How does a small protein grip a surface that is both greasy and acidic? The site considered here, on acyl carrier protein from Chlorophyta, mixes leucine, valine and methionine with aspartates and glutamates, so a partner has to cover hydrocarbon without stranding charges that would rather stay in water.

The target sequence: MATMMRKAATARVAAPRVQAVRPVSVRGRKVITCAAVDKEKVLADVRSIISEQLGADLEKIQAESKFSDLGADSLDTVEIMMALEEKFDISLDEESPEKIATVQQAADLIAGQIANK

The starting design, an 85-residue helical minibinder: SPNDVRLKIIKKDLDDIAKQLMAIVAKKGNDIEEILDVMANVESLIEILEEIIEEVDDDTREEAEQLKEKAIRARKLLEKLKEKQ

Predicted starting complex, target first:
């Protein structure tokens, strides 16, 4: 067995997979310093989902707006609830239609459920 | 006319379906049989609406097409709920 066991081939492949690690460039800019339940962010996310589902301008979707006043019918409300549950990984109560008539009520319920996880 | 009556009935049926969908979403233990049953109802409504659209004048056709689009949206939601089972 010759000394020609090309060690190089083996050593080269074994490059210490240190690696890959770098892509994480975690220098992402930041800034999630307030990781607790951020009610303003929850409200903003809820407004964004409603805007997407209804096709309404974000500026028309205020905290006190009712879903019915934004032109949402019964199916739109179902779609919004499903999108909210998926976004926040929560389960809304079955009484939701009567308890969640406004954007603020939805955001408050969601923030409460996130805080109680 | 007969088709006006049919559209009125279909409108009410779609409102009832939306209520069933909301109840399914709010429940913690969805029943696949309930979902499939409502899907069958929605498919029947779509078929009836397609017949009406072929038979009626422009004014009634516009209403029937709006109802058909609503029924199609309901079907898509039910398919999503079925996939979660």
């Amino acid at each position: 067995m010759a000394t020609m066991m090309r060690k190089a081939a083996t050593a080269r492949v074994a490059a210490p997979r240190v690696q890959a690690v770098r892509p994480v460039s975690v220098r992402g800019r930041k800034v999630i310093t307030c990781a607790a339940v951020d009610k303003e962010k929850v409200l903003a996310d809820v407004r964004s989902i409603i805007s997407e589902q209804l096709g309404a301008d974000l500026e028309k979707i205020q905290a006190e707006s009712k879903f019915s006043d934004l032109g949402a019918d019964s199916l739109d409300t179902v779609e919004i609830m499903m999108a909210l549950e998926e976004k926040f990984d929560i389960s809304l109560d079955e009484e939701s239609p009567e308890k969640i008539a406004t954007v603020q009520q939805a955001a408050d319920l969601i923030a409460g459920q996130i805080a109680n996880k | 006319s007969p088709n006006d009556v049919r559209l009125k009935i279909i409108k009410k049926d779609l409102d009832d379906i939306a209520k069933q969908l909301m109840a399914i979403v709010a429940k913690k233990g969805n029943d696949i049989e309930e979902i499939l049953d409502v899907m069958a109802n929605v498919e029947s409504l779509i078929e009836i609406l397609e017949e009406i659209i072929e038979e009626v004048d422009d004014d009634t056709r516009e209403e029937a097409e709006q109802l058909k689009e609503k029924a199609i949206r309901a079907r898509k939601l039910l398919e999503k709920l079925k996939e979660k089972q």

The binder presents helices 1 and 3 to the target. Each mutant is built on the running best, and every substitution is in the binder. Nothing here is measured in a lab: structures and outcomes alike are computed.

## Two phenylalanines

True or false: with R73->F and K80->F, the binder no longer binds as well as the starting design. True, predicted binding is far weaker, with no reliable placement on the target. In helix 3, R73 forms salt bridges with the target's D73, D76 and E79, while K80 lies against its M82. A phenyl ring cannot pair with acids, a likely cost.

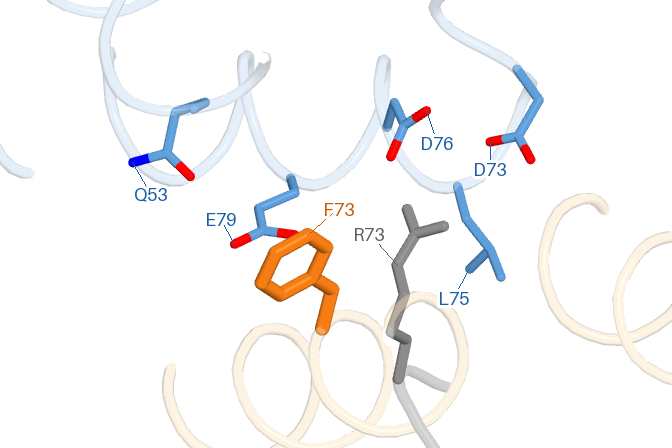
R73->F near the target's D73, D76 and E79, with the old side chain gray, the new one orange and target residues blue. Dashes in these pictures mark polar contacts in a single prediction; the text follows the consensus of the predictions, so the two can differ.

## Methionine and phenylalanine

Which binds more tightly, the A18->M, L77->F mutant or the running best? The running best, by prediction; the mutant's position is uncertain. A18 in helix 1 nestles against the target's S74 and L75, and L77 in helix 3 against its V78, E79 and M82. Either larger replacement could crowd the fit.

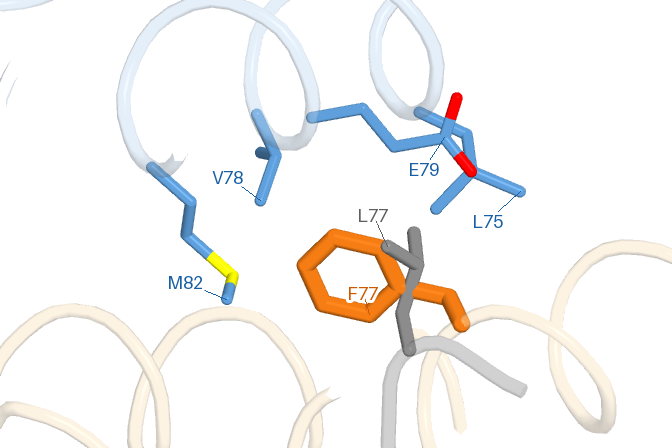
L77->F beside the target's V78, E79 and M82.

## Branching and a tyrosine

Is binding worse or better with L21->V, L81->I and K84->Y? Worse, as computed, and no dependable arrangement emerges. The binder's L21 covers the target's V78, L81 meets its M82, and K84 grazes its E85. Valine and isoleucine branch near the backbone and suit helices less well, but the cause is unresolved.

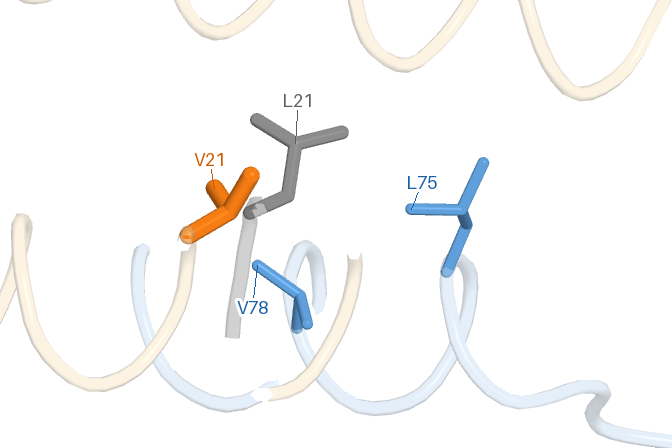
L21->V near the target's L75 and V78.

## Three changes in helix 1

True or false: A18->S, L21->V and A26->G weaken binding. False; predicted binding is about the same, and the starting design stays. S18 keeps the target's L75 but loses S74, V21 still reaches V78, and G26 lets go of E94. Gains elsewhere, including a salt bridge from binder K84 to target E85, may offset the losses.

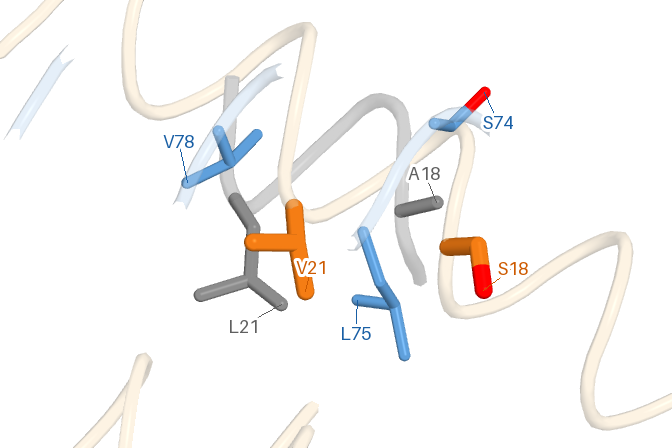
A18->S and L21->V beside the target's S74, L75 and V78.

## Arginine, tyrosine, methionine

Compare V25->R, Q66->Y and K70->M with the running best: which binds more tightly? The mutant is predicted to, and becomes the running best. R25 keeps valine's contact with the target's M82 and adds a salt bridge to E85, plausibly because arginine offers both a greasy stem and a charged tip. Y66 gains a hydrogen bond to the target's D73, and M70 touches L75 as lysine did. The credit cannot be divided.

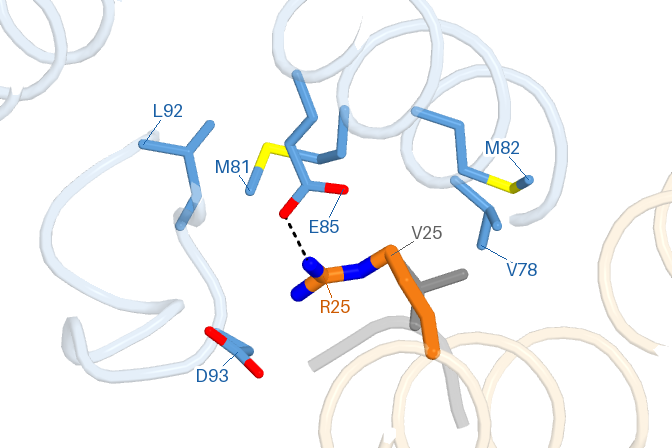
V25->R near the target's M82 and E85.

## Rearranging charges

Is binding worse or better with M22->A, A26->K and R73->D? Far worse, in the prediction, with no settled docking. Alanine lacks M22's reach toward the target's T77 and V78, and lysine adds bulk near its D93. Aspartate at binder position 73 would face three acids and probably be repelled.

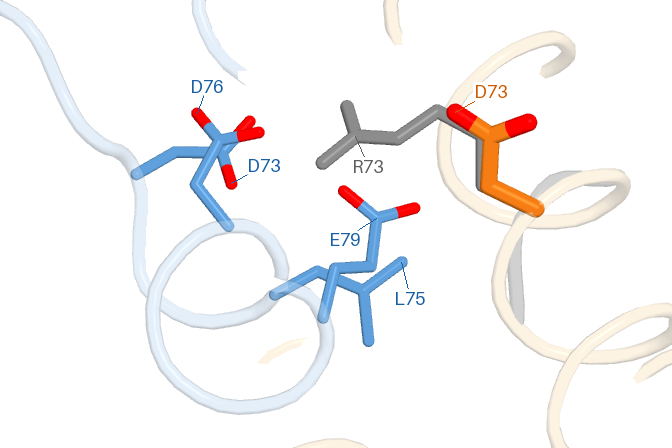
R73->D, overlaid on the earlier pose, with the target's D73, D76 and E79.

## Methionine and tyrosine

True or false: A26->M with L77->Y binds less well than the running best. True, far less well by computation, and its placement is unclear. A26 only brushes the target's D93, but L77 sits among its L75, V78, E79 and M82, where a broad, rigid ring may not fit.

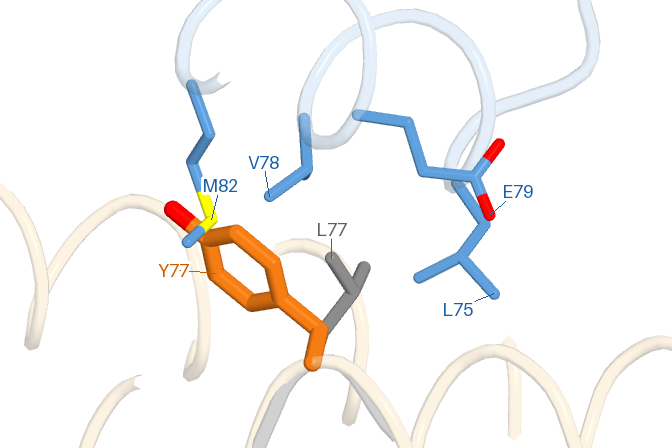
L77->Y, overlaid on the earlier pose, among the target's L75, V78, E79 and M82.

## Three basic residues

Which binds more tightly, the running best or a mutant with R25->H, R73->M and K80->E? The running best is expected to. H25 trades the salt bridge with the target's E85 for a hydrogen bond. M73 touches the target's L75 and E79 but forms no salt bridges, E80 leaves M82, and the binder shifts. Losing positive charge probably hurts on this acidic surface.

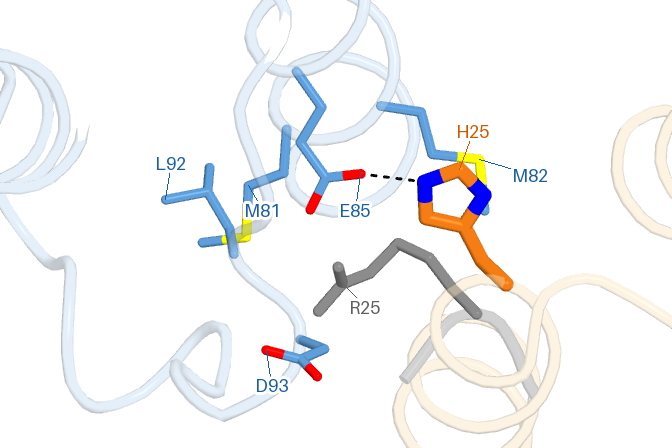
R25->H near the target's M82 and E85.

## Glutamate, phenylalanine, leucine

Is binding worse or better with D15->E, L21->F and R73->L? Predicted binding is worse. E15 loses aspartate's hydrogen bond to the target's S74, while F21 extends from V78 to M82. L73 keeps contact with the target's L75 but gives up the salt bridges. The binder shifts and finds other charge pairs, apparently not enough to compensate.

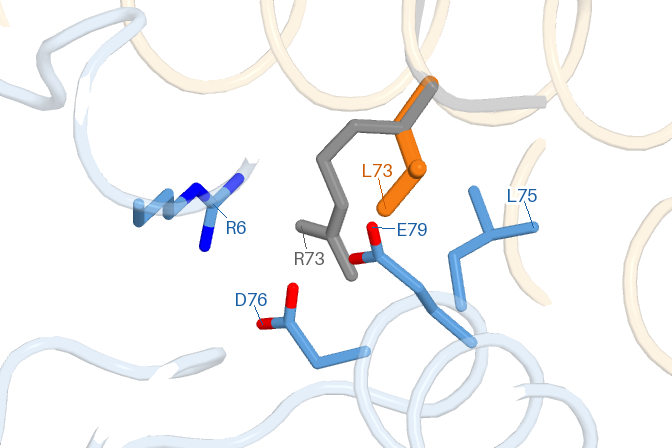
R73->L near the target's L75, D76 and E79, with the old binder overlaid on the new pose.

## A proline in helix 1

True or false: A18->H, L21->M and R25->P leave the binder holding less tightly. True; computed binding falls sharply, and no convincing complex forms. Proline removes the bridge to the target's E85 and tends to disrupt helices. Histidine may also crowd the target's S74 and L75, while methionine's effect beside V78 is unknown.

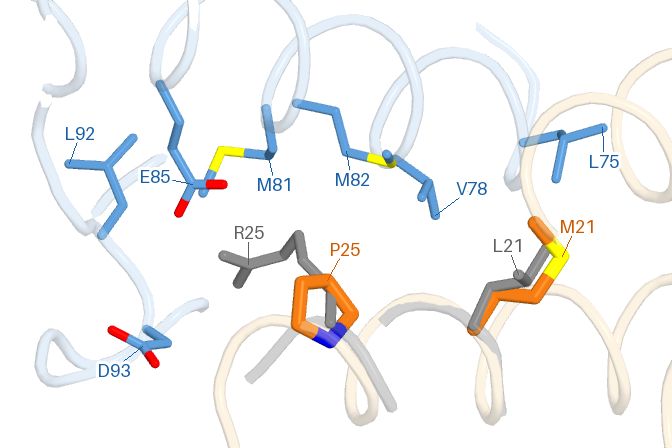
R25->P and L21->M, overlaid on the earlier pose, near the target's V78, M82 and E85.

## Valine, glutamate, phenylalanine

Compare M22->V, R25->E and L77->F with the running best: which holds on better? The prediction favors the running best. E25 puts negative charge beside the target's E85, likely turning attraction into repulsion. V22 keeps the target's V78 and reaches P97 but loses T77; F77 keeps V78 and M82 but loses L75 and E79.

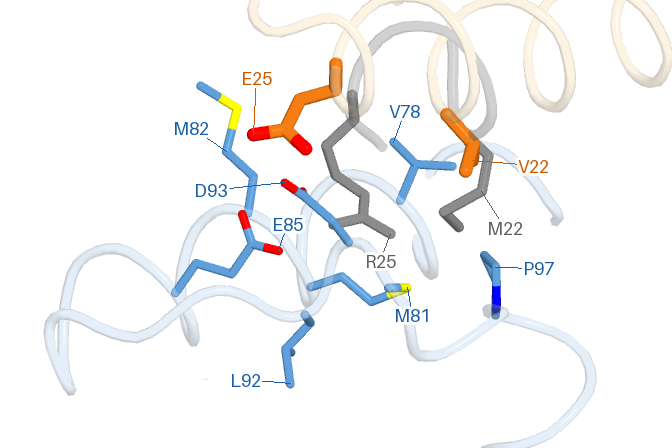
R25->E and M22->V near the target's V78, E85 and P97.

## Asparagine, leucine, alanine

Is binding worse or better with D15->N, A26->L and L81->A? Much worse, as modelled. L26 reaches the target's P97, but N15 loses the hydrogen bond to its S74 and A81 falls short of its M82. The new contact seems a poor exchange for those two.

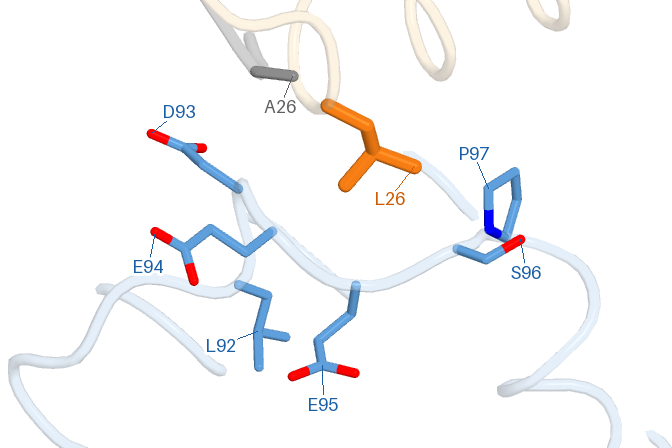
A26->L beside the target's D93 and P97.

## Tryptophan, serine, glutamine

True or false: L21->W, M22->S and R73->Q weaken the grip. True, and greatly so in the prediction, which yields no trustworthy placement. Tryptophan may be too large beside the target's V78, and serine too short to cover T77 and V78. Glutamine is polar but lacks the charge that pairs arginine with the target's acids.

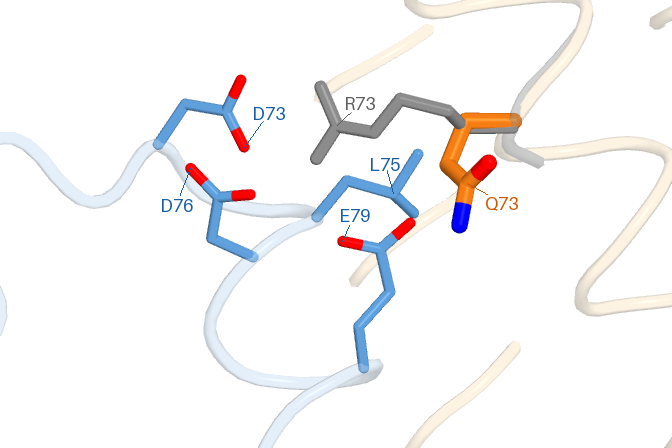
R73->Q, overlaid on the earlier pose, with the target's D73, D76 and E79.

## Around the hydrophobic patch

Which binds more tightly, the L21->M, L77->F, K80->H mutant or the running best? The running best, by a wide predicted margin; the mutant's docking is uncertain. The original side chains lie over the target's V78 and M82. Every mutant with a ring at binder position 77 fares worse, suggesting leucine's shape matters, though each carries other substitutions.

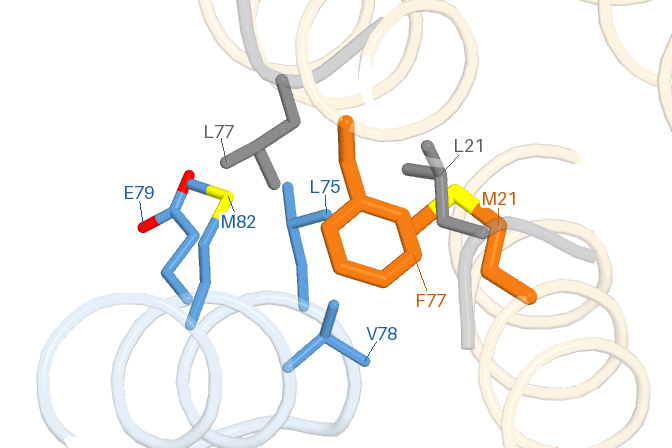
L77->F and L21->M, overlaid on the earlier pose, near the target's V78 and M82.

## Serine and valine

Is binding worse or better with A23->S and L49->V? Better, by prediction, and both are carried forward. Neither original residue steadily touches the target. S23 now grazes its E95, while V49 in helix 2 stays out of contact. Nearby, binder M22 gains the target's M81 and E95, and R25 hydrogen-bonds to the backbone of its E94. The benefit may be indirect, since the substituted residues' own contacts explain little.

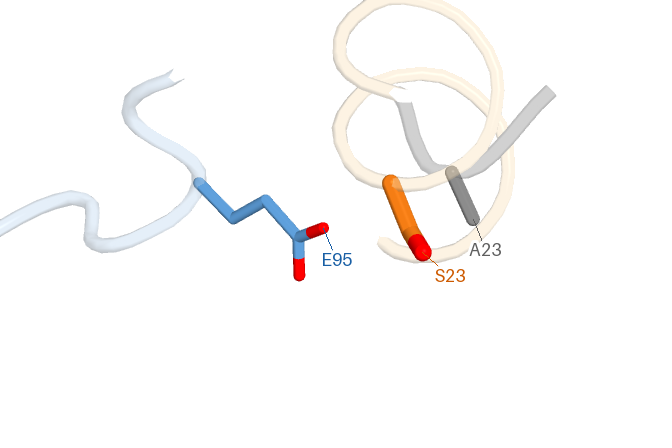
A23->S beside the target's E95.

## An alanine and two arginines

True or false: with L21->A, I46->R and K84->R, the binder falls behind the running best. False; predicted binding improves, and this mutant takes over. Where lysine only skims the target's M82, R84 rests against it, hydrogen-bonds to its backbone and forms a salt bridge with E85. That is a plausible source of the gain, though not an isolated one. A21 retains only slight contact with the target's V78, and R46 in helix 2 makes no steady contact.

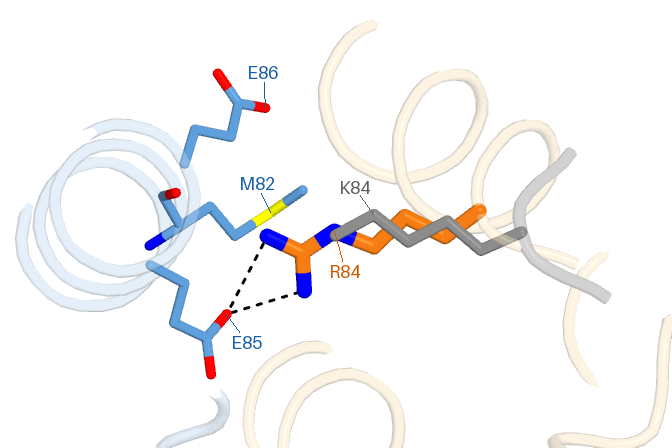
K84->R with the target's M82, E85 and E86.

## Valine and tyrosine

Compare A18->V and R25->Y with the running best: which binds more tightly? The running best, with the mutant predicted far behind. Y25 spreads onto the target's V78 and P97 and hydrogen-bonds to E85, but loses arginine's salt bridge and its bonds to the backbone of L92 and E94. V18 loses the target's S74, as does binder D15. Broader hydrophobic contact does not seem to repay these losses.

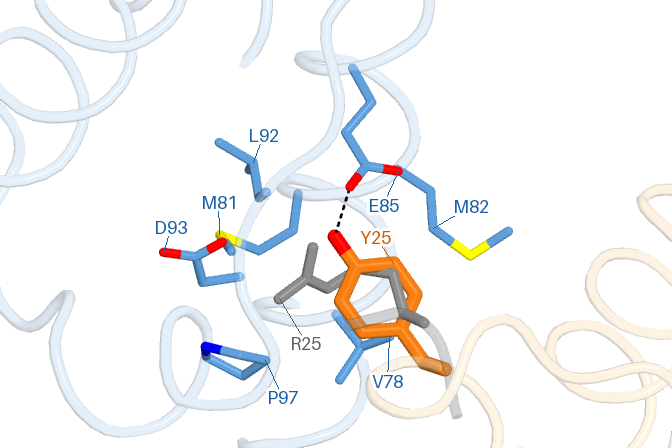
R25->Y among the target's V78, M82, E85 and P97.

## Lysine, leucine, arginine

Is binding worse or better with D15->K, A18->L and K28->R? Far worse, as computed, with no credible placement. Lysine cannot accept a hydrogen bond from the target's S74 as aspartate can, and leucine may crowd its S74 and L75. K28, in a binder loop, has no steady contact to lose.

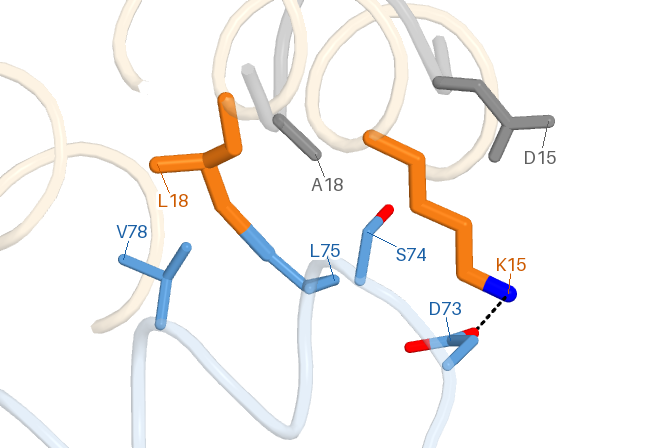
A18->L and D15->K near the target's S74 and L75.

## What this target wants

The best design overall carries L21->A, A23->S, V25->R, I46->R, L49->V, Q66->Y, K70->M and K84->R. Its predicted binding is far better than the starting design's, and its interface is modelled with confidence.

Its sequence: SPNDVRLKIIKKDLDDIAKQAMSIRAKKGNDIEEILDVMANVESLREIVEEIIEEVDDDTREEAEYLKEMAIRARKLLEKLKERQ

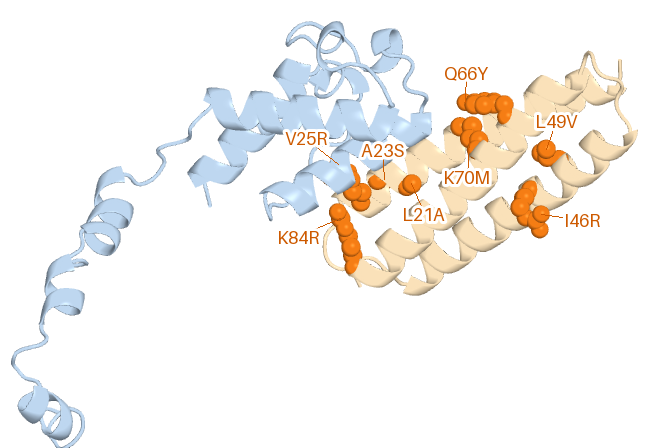
The final complex, with the target pale blue, the binder pale orange and side chains that differ from the start as orange spheres.

The predictions favor a hydrophobic center bordered by arginines. Binder M22, M70, A74, L77 and L81 cover the target's patch of L75, V78, M81 and M82. Binder R73 pairs with the target's D73, D76 and E79, while R25 and R84 share its E85 and also bond to its backbone. At the edge, binder D15 and Y66 hydrogen-bond to the target's S74 and D73, respectively.

Small side chains appear to suit binder positions 18 and 21. The predictions argue against bulk there, rings at 77, shortening M22, and neutral or acidic replacements for R25 and R73. Because the substitutions come in groups, each preference remains an inference.